# Changing a minibinder against a pentapeptide repeat protein

The target was a pentapeptide repeat-containing protein from Gammaproteobacteria. Its site consisted mostly of loops, with some strand and helix residues alongside, and the 94-residue minibinder met it through helix 2, helix 3 and the loop between them.

Target sequence: MARNKKNKNAFSYNNHDVASRNFINKNFNKTHSYHSNFFQSKFTNTSFIGASLKWCNFTGSLFQSSLLRGVLFRGGSLRHVVFKECIINACNLDGCKTEGLRIDKCYIISSNNLIDRLDPSQIIDSKIYKSFPENELFNPILIDVIQELRKNDYVRRSSVLHRKLNKIDTISLMYLLDRFDENFLIEQLPNICMEIEREFHTISYIDQLLRKQV

Starting binder sequence: MTSEEIFEKLVKKAKKDMKKLKKQYKKELKEIDDSGESGADKKEDKKDARENFISDLHDVRADAINDYIQLADDFSMVYELFDILENLIDEALR

Predicted starting complex, target first:
């Protein structure tokens, strides 16, 4: 069997120096790194599903409109990091430095490890959930639209709007509802389904396709 | 299926997968030892084999965490899952 290869970014492991870099639309999923330096770097529309980033220095970095799910930050520095308009799900910050860390306009799911380490003033204009919101909290017509969209293979592989066992990623749905009129979503999500013809890793791709319909 | 049942199933699967990876890794080390390569080349090949083994173990961890998040309705055990999986990797690397 072929070896599992890392993402095409330069993060294979140990002692990478990538300070002051700007990463846009990147896939860091399952990246494995130790002691890498991301000082004052920017991550925009970037995915970190299951990344192991132990002892990494993110001091002064910005995560913008990015997906952080099951990320292992353990022992690293998140000092003066800003997460803005991110989806943050079950990340492990054990042993991290968090002075000046700010979470702004984020969707935070199952992240007591993160929340318990922070002063409430460090979490600004964000929505906090213990689990994914239930489908019945949403318009049934919109739910039916999302269920049809989830049949698209690229949507299923992205885990955006899609969860296993016919479940919906209702956090990404709330992300869209905060940004678009509900009737617009009902009308236009079926139309963009045919435009989803390649891999993507964050809700930002769907957001971009929807904005083209305006 | 309850979140506890999902947790236990994923831990069991991760243990099995990591044991299989360790068996494959030990087999690769033996093949390197049995090769006709120089001692220096064997050392470099063993280093590469270990790095790939570590990467594969972390893939098992990442998949287990993500599967729990994708399947469970209650995430109360996710941090226990982090700890167990990291311990399993430490054990595999001993």
């Amino acid at each position: 069997m072929a070896r599992n290869k890392k993402n095409k970014n330069a993060f294979s492991y140990n002692n990478h120096d990538v300070a002051s870099r700007n990463f846009i639309n990147k896939n860091f999923n399952k990246t494995h790194s130790y002691h890498s330096n991301f000082f004052q770097s920017k991550f925009t529309n970037t995915s970190f599903i299951g990344a192991s980033l132990k002892w990494c220095n993110f001091t002064g970095s910005l995560f913008q409109s990015s997906l952080l799910r099951g990320v292992l930050f353990r022992g690293g520095s998140l000092r003066h990091v800003v997460f803005k308009e991110c989806i943050i799900n079950a990340c492990n910050l054990d042993g991290c430095k968090t002075e000046g860390l700010r979470i702004d306009k984020c969707y935070i799911i199952s992240s007591n490890n993160l929340i318990d380490r922070l002063d409430p003033s460090q979490i600004i204009d964000s929505k906090i959930y213990k689990s994914f919101p239930e489908n019945e909290l949403f318009n049934p017509i919109l739910i039916d639209v999302i269920q049809e969209l989830r049949k698209n293979d690229y949507v299923r592989r992205s885990s955006v709007l899609h969860r296993k066992l016919n479940k919906i990623d209702t956090i990404s749905l709330m992300y869209l509802l905060d940004r678009f009129d509900e009737n617009f979503l009902i009308e236009q999500l079926p139309n963009i389904c045919m435009e989803i013809e390649r891999e993507f890793h964050t809700i930002s791709y769907i957001d971009q396709l929807l904005r083209k319909q305006v | 299926m309850t979140s506890e049942e999902i947790f236990e199933k994923l831990v069991k699967k991760a243990k099995k997968d990591m044991k299989k990876l360790k068996k494959q890794y030990k087999k690769e080390l033996k093949e390197i030892d049995d090769s006709g390569e120089s001692g220096a080349d064997k050392k470099e090949d063993k280093k590469d084999a270990r790095e790939n083994f570590i990467s594969d173990l972390h893939d098992v961890r990442a998949d287990a965490i993500n599967d729990y998040i994708q399947l469970a309705d209650d995430f109360s055990m996710v941090y226990e899952l982090f700890d167990i999986l990291e311990n399993l990797i430490d054990e595999a690397l001993r």

The structures and binding effects described here, however plausible, were computed and not measured. Each trial changed the binder and was compared with the baseline, the best design up to that point.

## Trial 1: Q70S + F82W

Q70S + F82W ranked worse than the starting design. On helix 2, serine kept a backbone hydrogen bond to target R163 and added one to K164, but lost glutamine's bond to S159 and its packing against R163. On helix 3, tryptophan still lay against target G70, V71 and N92, but no longer against L72. Either the shorter reach or the bulkier ring could have been responsible.

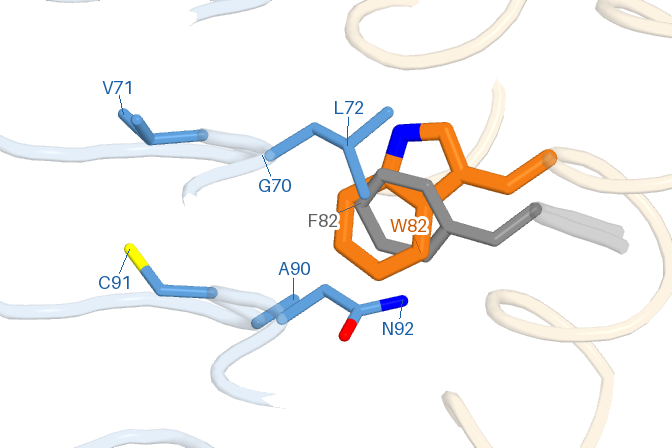
F82W near target G70, V71, L72 and N92, with the old side chain gray, the new one orange and target residues blue. Each close-up shows one of several predicted models, with close polar atoms joined by dashes; some don't hold up in repeat predictions, and the text doesn't count them.

## Trial 2: D73R

D73R ranked far worse. The loop aspartate had formed a salt bridge with target K167, and with arginine the binder could not be placed reliably. Putting a positive charge beside a lysine probably turned attraction into repulsion.

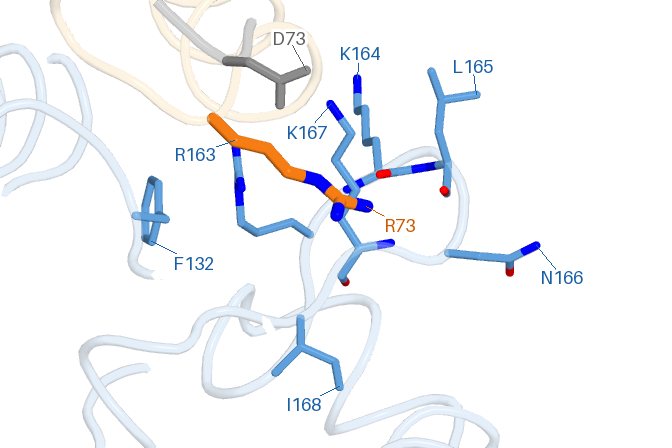
D73R laid onto the baseline pose, near target R163, K164 and K167.

## Trial 3: D63A

D63A was predicted to bind more weakly. The helix 2 aspartate had paired with target K30, whereas the short, uncharged alanine made no lasting contact. The missing salt bridge was the likely cost.

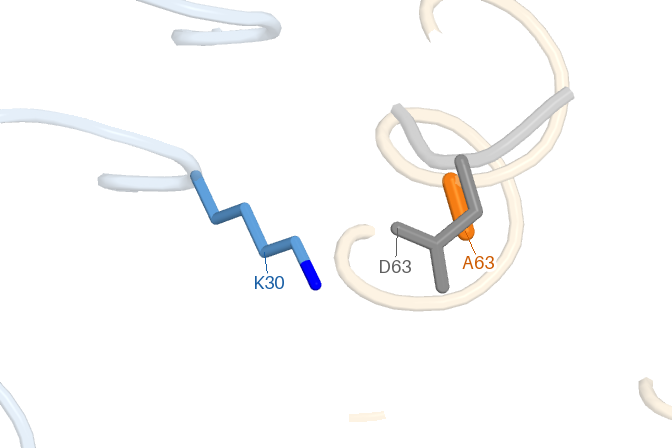
D63A beside target K30.

## Trial 4: Y79S

Y79S left the ranking essentially unchanged. The helix 3 tyrosine had hydrogen-bonded to the backbone of target C91 and S110 and rested against N92 and N113. Serine kept none of this, so the contacts did not explain the result. Tyrosine stayed in the baseline.

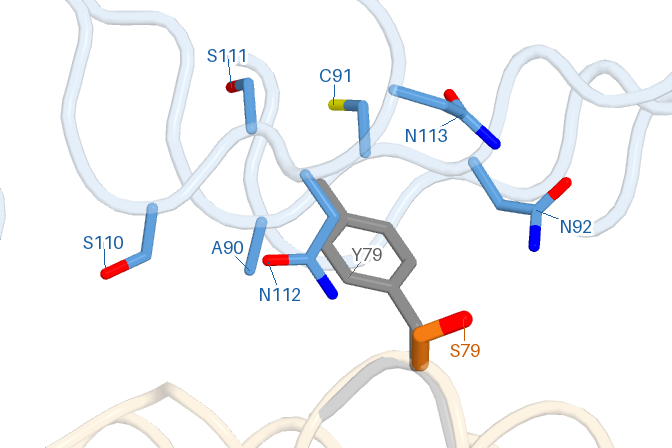
Y79S near target C91, N92, S110 and N113.

## Trial 5: N66Q + I69E

N66Q + I69E, both on helix 2, came out far behind in the prediction. Glutamine packed against target I49 as asparagine had. Isoleucine had packed against target R69 and A90, with a backbone hydrogen bond to R163. Glutamate gained a salt bridge to R69 but lost A90 and R163, and the binder shifted. The new charge pair may have been poor compensation for nonpolar packing, although N66Q could also have contributed.

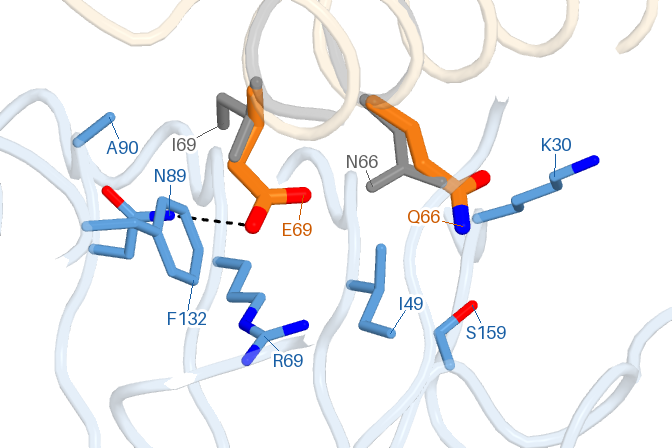
N66Q + I69E near target I49, R69 and A90.

## Trial 6: S76P + E86D

S76P + E86D ranked about level with the baseline and was not kept. Loop position 76 had no persistent target contact with either residue. On helix 3, the shorter aspartate retained the salt bridge to target K54 but let go of R74 and L72. New hydrogen bonds, from binder N66 to target R69 and from binder Y79 to target N113, may have offset this.

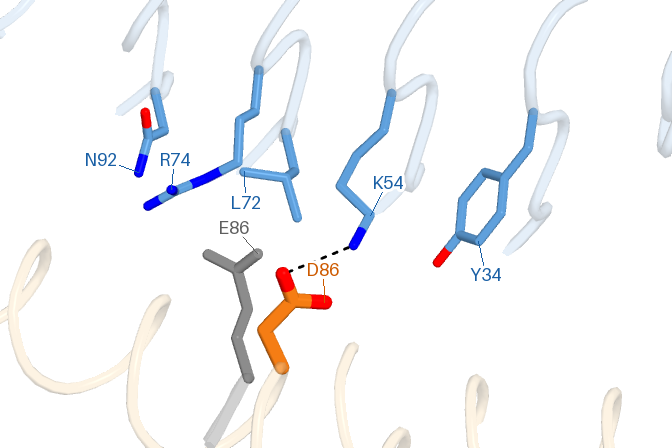
E86D near target K54, L72 and R74.

## Trial 7: N52G

N52G made no real difference to the prediction. Neither residue at this helix 2 position engaged the target consistently, and asparagine was retained.

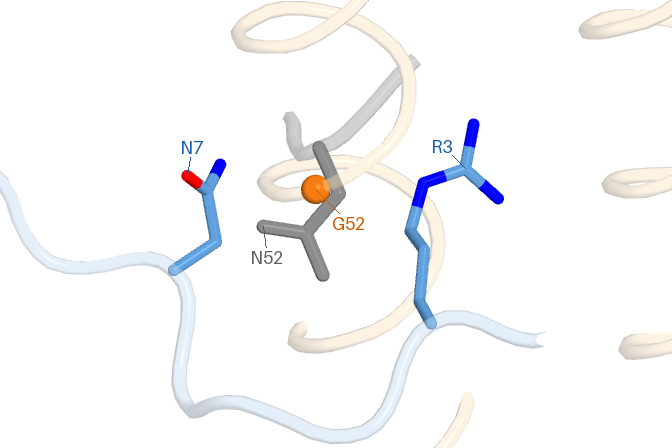
N52G near target R3 and N7.

## Trial 8: E51K + I69E

E51K + I69E ranked far worse. Position 51 on helix 2 made no stable contact before or after. This time glutamate 69 kept isoleucine's contacts and added a hydrogen bond to the backbone of target G70, while binder Q70 lost its backbone bond to target R163.

Those differences hardly explained so large a drop. Because both trials containing I69E fared badly, the cost of partly burying a charge was a reasonable suspect, but the change was never tested alone.

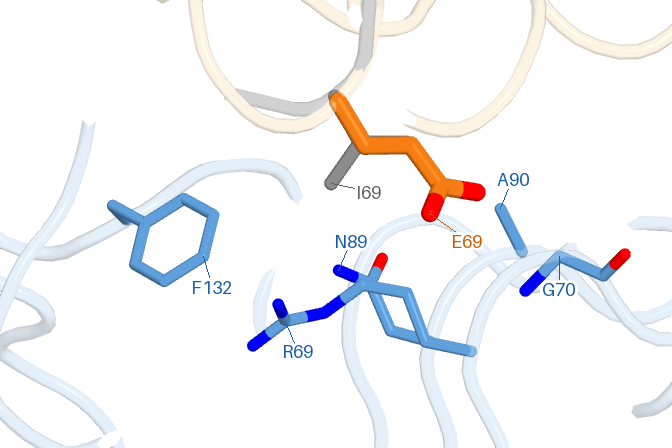
I69E near target R69, G70 and A90.

## Trial 9: F75G

F75G came out roughly even and was not adopted. The loop phenylalanine had packed against target I109, S110 and F132, while glycine only grazed S110 and K130. Binder E86 also lost its salt bridge to target R74. The ring thus seemed dispensable despite its packing.

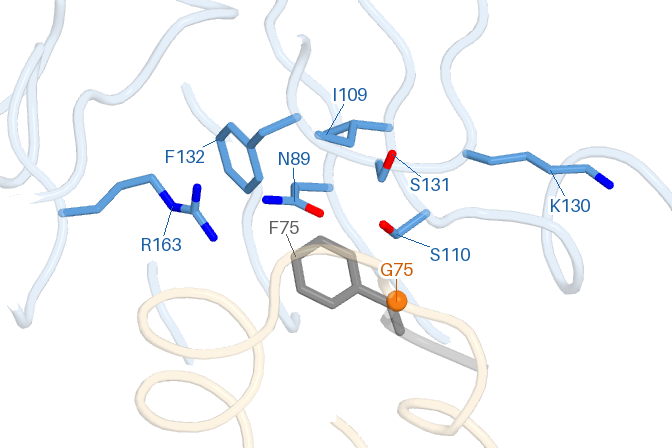
F75G near target I109, S110, K130 and F132.

## Trial 10: L71M

L71M was predicted to stabilize the complex and became the baseline. At the end of helix 2, methionine packed against target K164 and L165 and made a backbone hydrogen bond to K167, just as leucine had. Its neighbor Q70 traded a backbone bond to target R163 for one to K164 and gained a hydrogen bond to target R69. The flexible, unbranched methionine may have settled more comfortably against this loop.

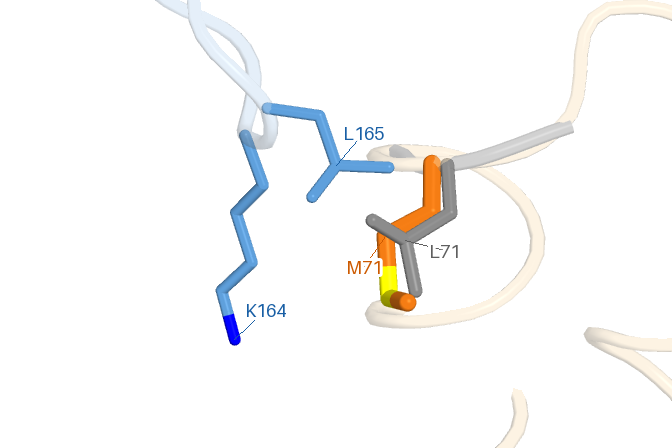
L71M beside target K164 and L165.

## Trial 11: R61Y + F75Q

R61Y + F75Q was predicted to bind more tightly than the L71M baseline, and both changes were carried forward. On helix 2, arginine had hydrogen-bonded to the backbone of target G50, whereas tyrosine only brushed G50, S52 and L72. In the loop, glutamine gave up the ring's packing against target I109, S131 and F132, but stayed against S110 and hydrogen-bonded to it and N89. Binder Q70 lost its bond to target R69.

An amide may have suited these polar neighbors, and removing arginine may have eased repulsion from a basic surface. Neither change could be credited individually.

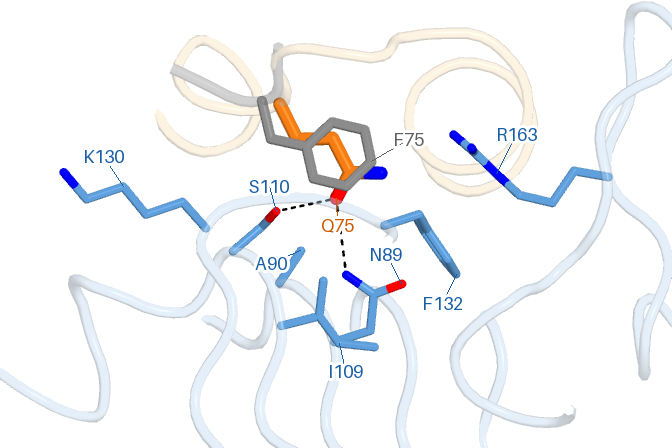
F75Q near target N89, I109, S110 and F132.

## Trial 12: Q24E

Q24E left the predicted binding about where it was. This helix 1 position lay away from the target, so the added charge had no partner there. The baseline stood.

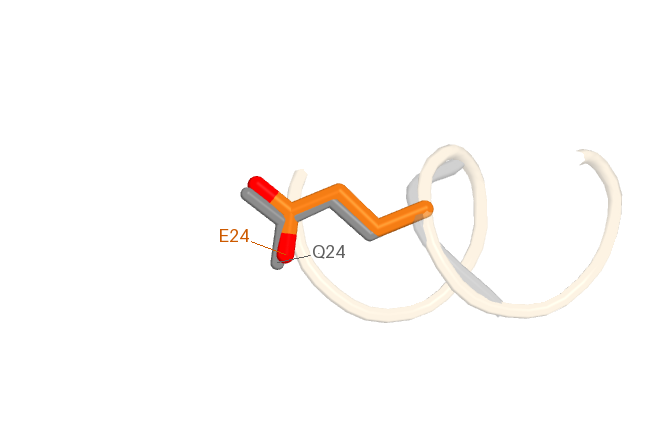
Q24E, with no target residue close enough to be drawn.

## Trial 13: D63Q

D63Q was predicted to destabilize the complex. Glutamine merely skimmed target K30 and K164, where aspartate had made a salt bridge to K30, and binder Q70 lost its hydrogen bond to target S159. Together with D63A, this suggested that the position needed negative charge and that polarity alone was not enough.

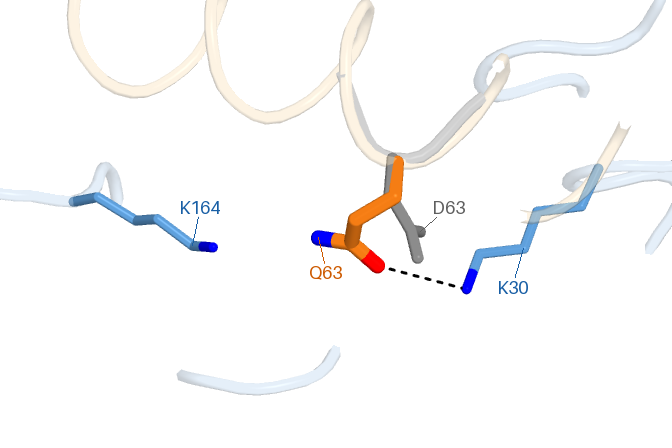
D63Q near target K30 and K164.

## Trial 14: N66D

N66D ranked much the same as the baseline and was set aside. Aspartate packed against target I49 like the similarly shaped asparagine, and binder Q70 regained its backbone bond to target R163. The new charge formed no salt bridge, which perhaps explained the lack of gain.

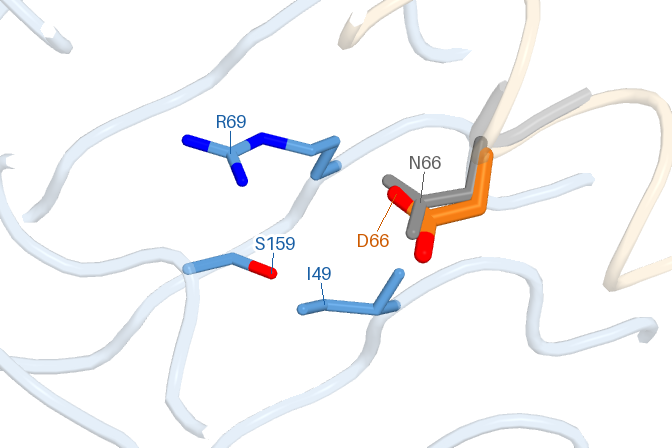
N66D near target I49, R69 and S159.

## Trial 15: D56E

D56E was neutral in the prediction and was not kept. Lengthening this helix 2 side chain preserved its charge, and neither version held a contact with the target.

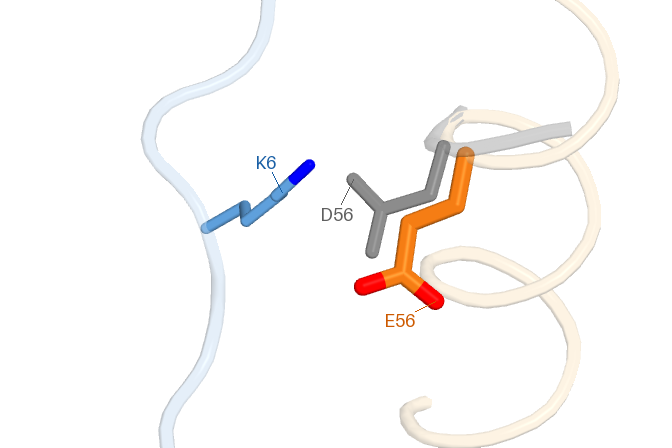
D56E near target K6.

## The final design

The best design was the baseline from trial 11, carrying R61Y + L71M + F75Q. It ranked better than the start, and its interface was modelled with confidence.

Final binder sequence: MTSEEIFEKLVKKAKKDMKKLKKQYKKELKEIDDSGESGADKKEDKKDARENFISDLHDVYADAINDYIQMADDQSMVYELFDILENLIDEALR

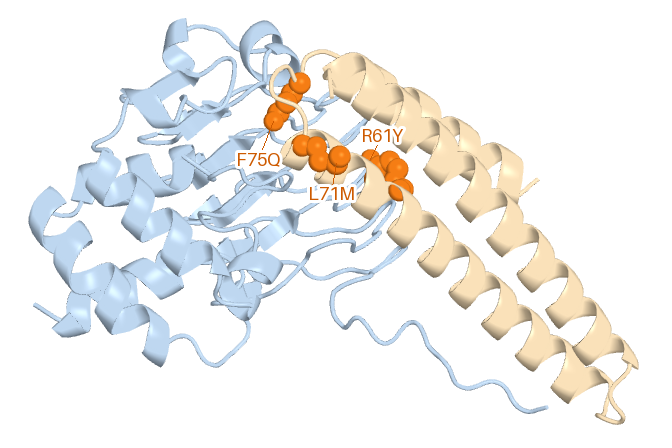
The final complex, with the target pale blue, the binder pale orange and the side chains that differ from the start as orange spheres.

## What this target wants from a binder

The predictions favored acidic binder residues facing the target's lysines, most clearly D63 opposite K30 and D73 opposite K167. Binder D67, D83 and E86 also formed salt bridges, although the first two were never varied and the last tolerated shortening alongside S76P.

They also favored nonpolar packing, with methionine at binder position 71 against target K164 and L165. Binder I69 against target R69 and A90, F82 against target G70 to L72, and the long, polar Q70 reaching target S159 all appeared worth keeping, on evidence from paired changes only. Tyrosine at 61 and glutamine at 75 were favored as a pair. The aromatic rings at 75 and 79 seemed optional, and the changes at 24, 52 and 56 mattered little.

The predictions argued against a positive charge at 73, a neutral residue at 63, Q70S + F82W and, less directly, glutamate at 69. Even on this basic surface, an added acid was not automatically favored.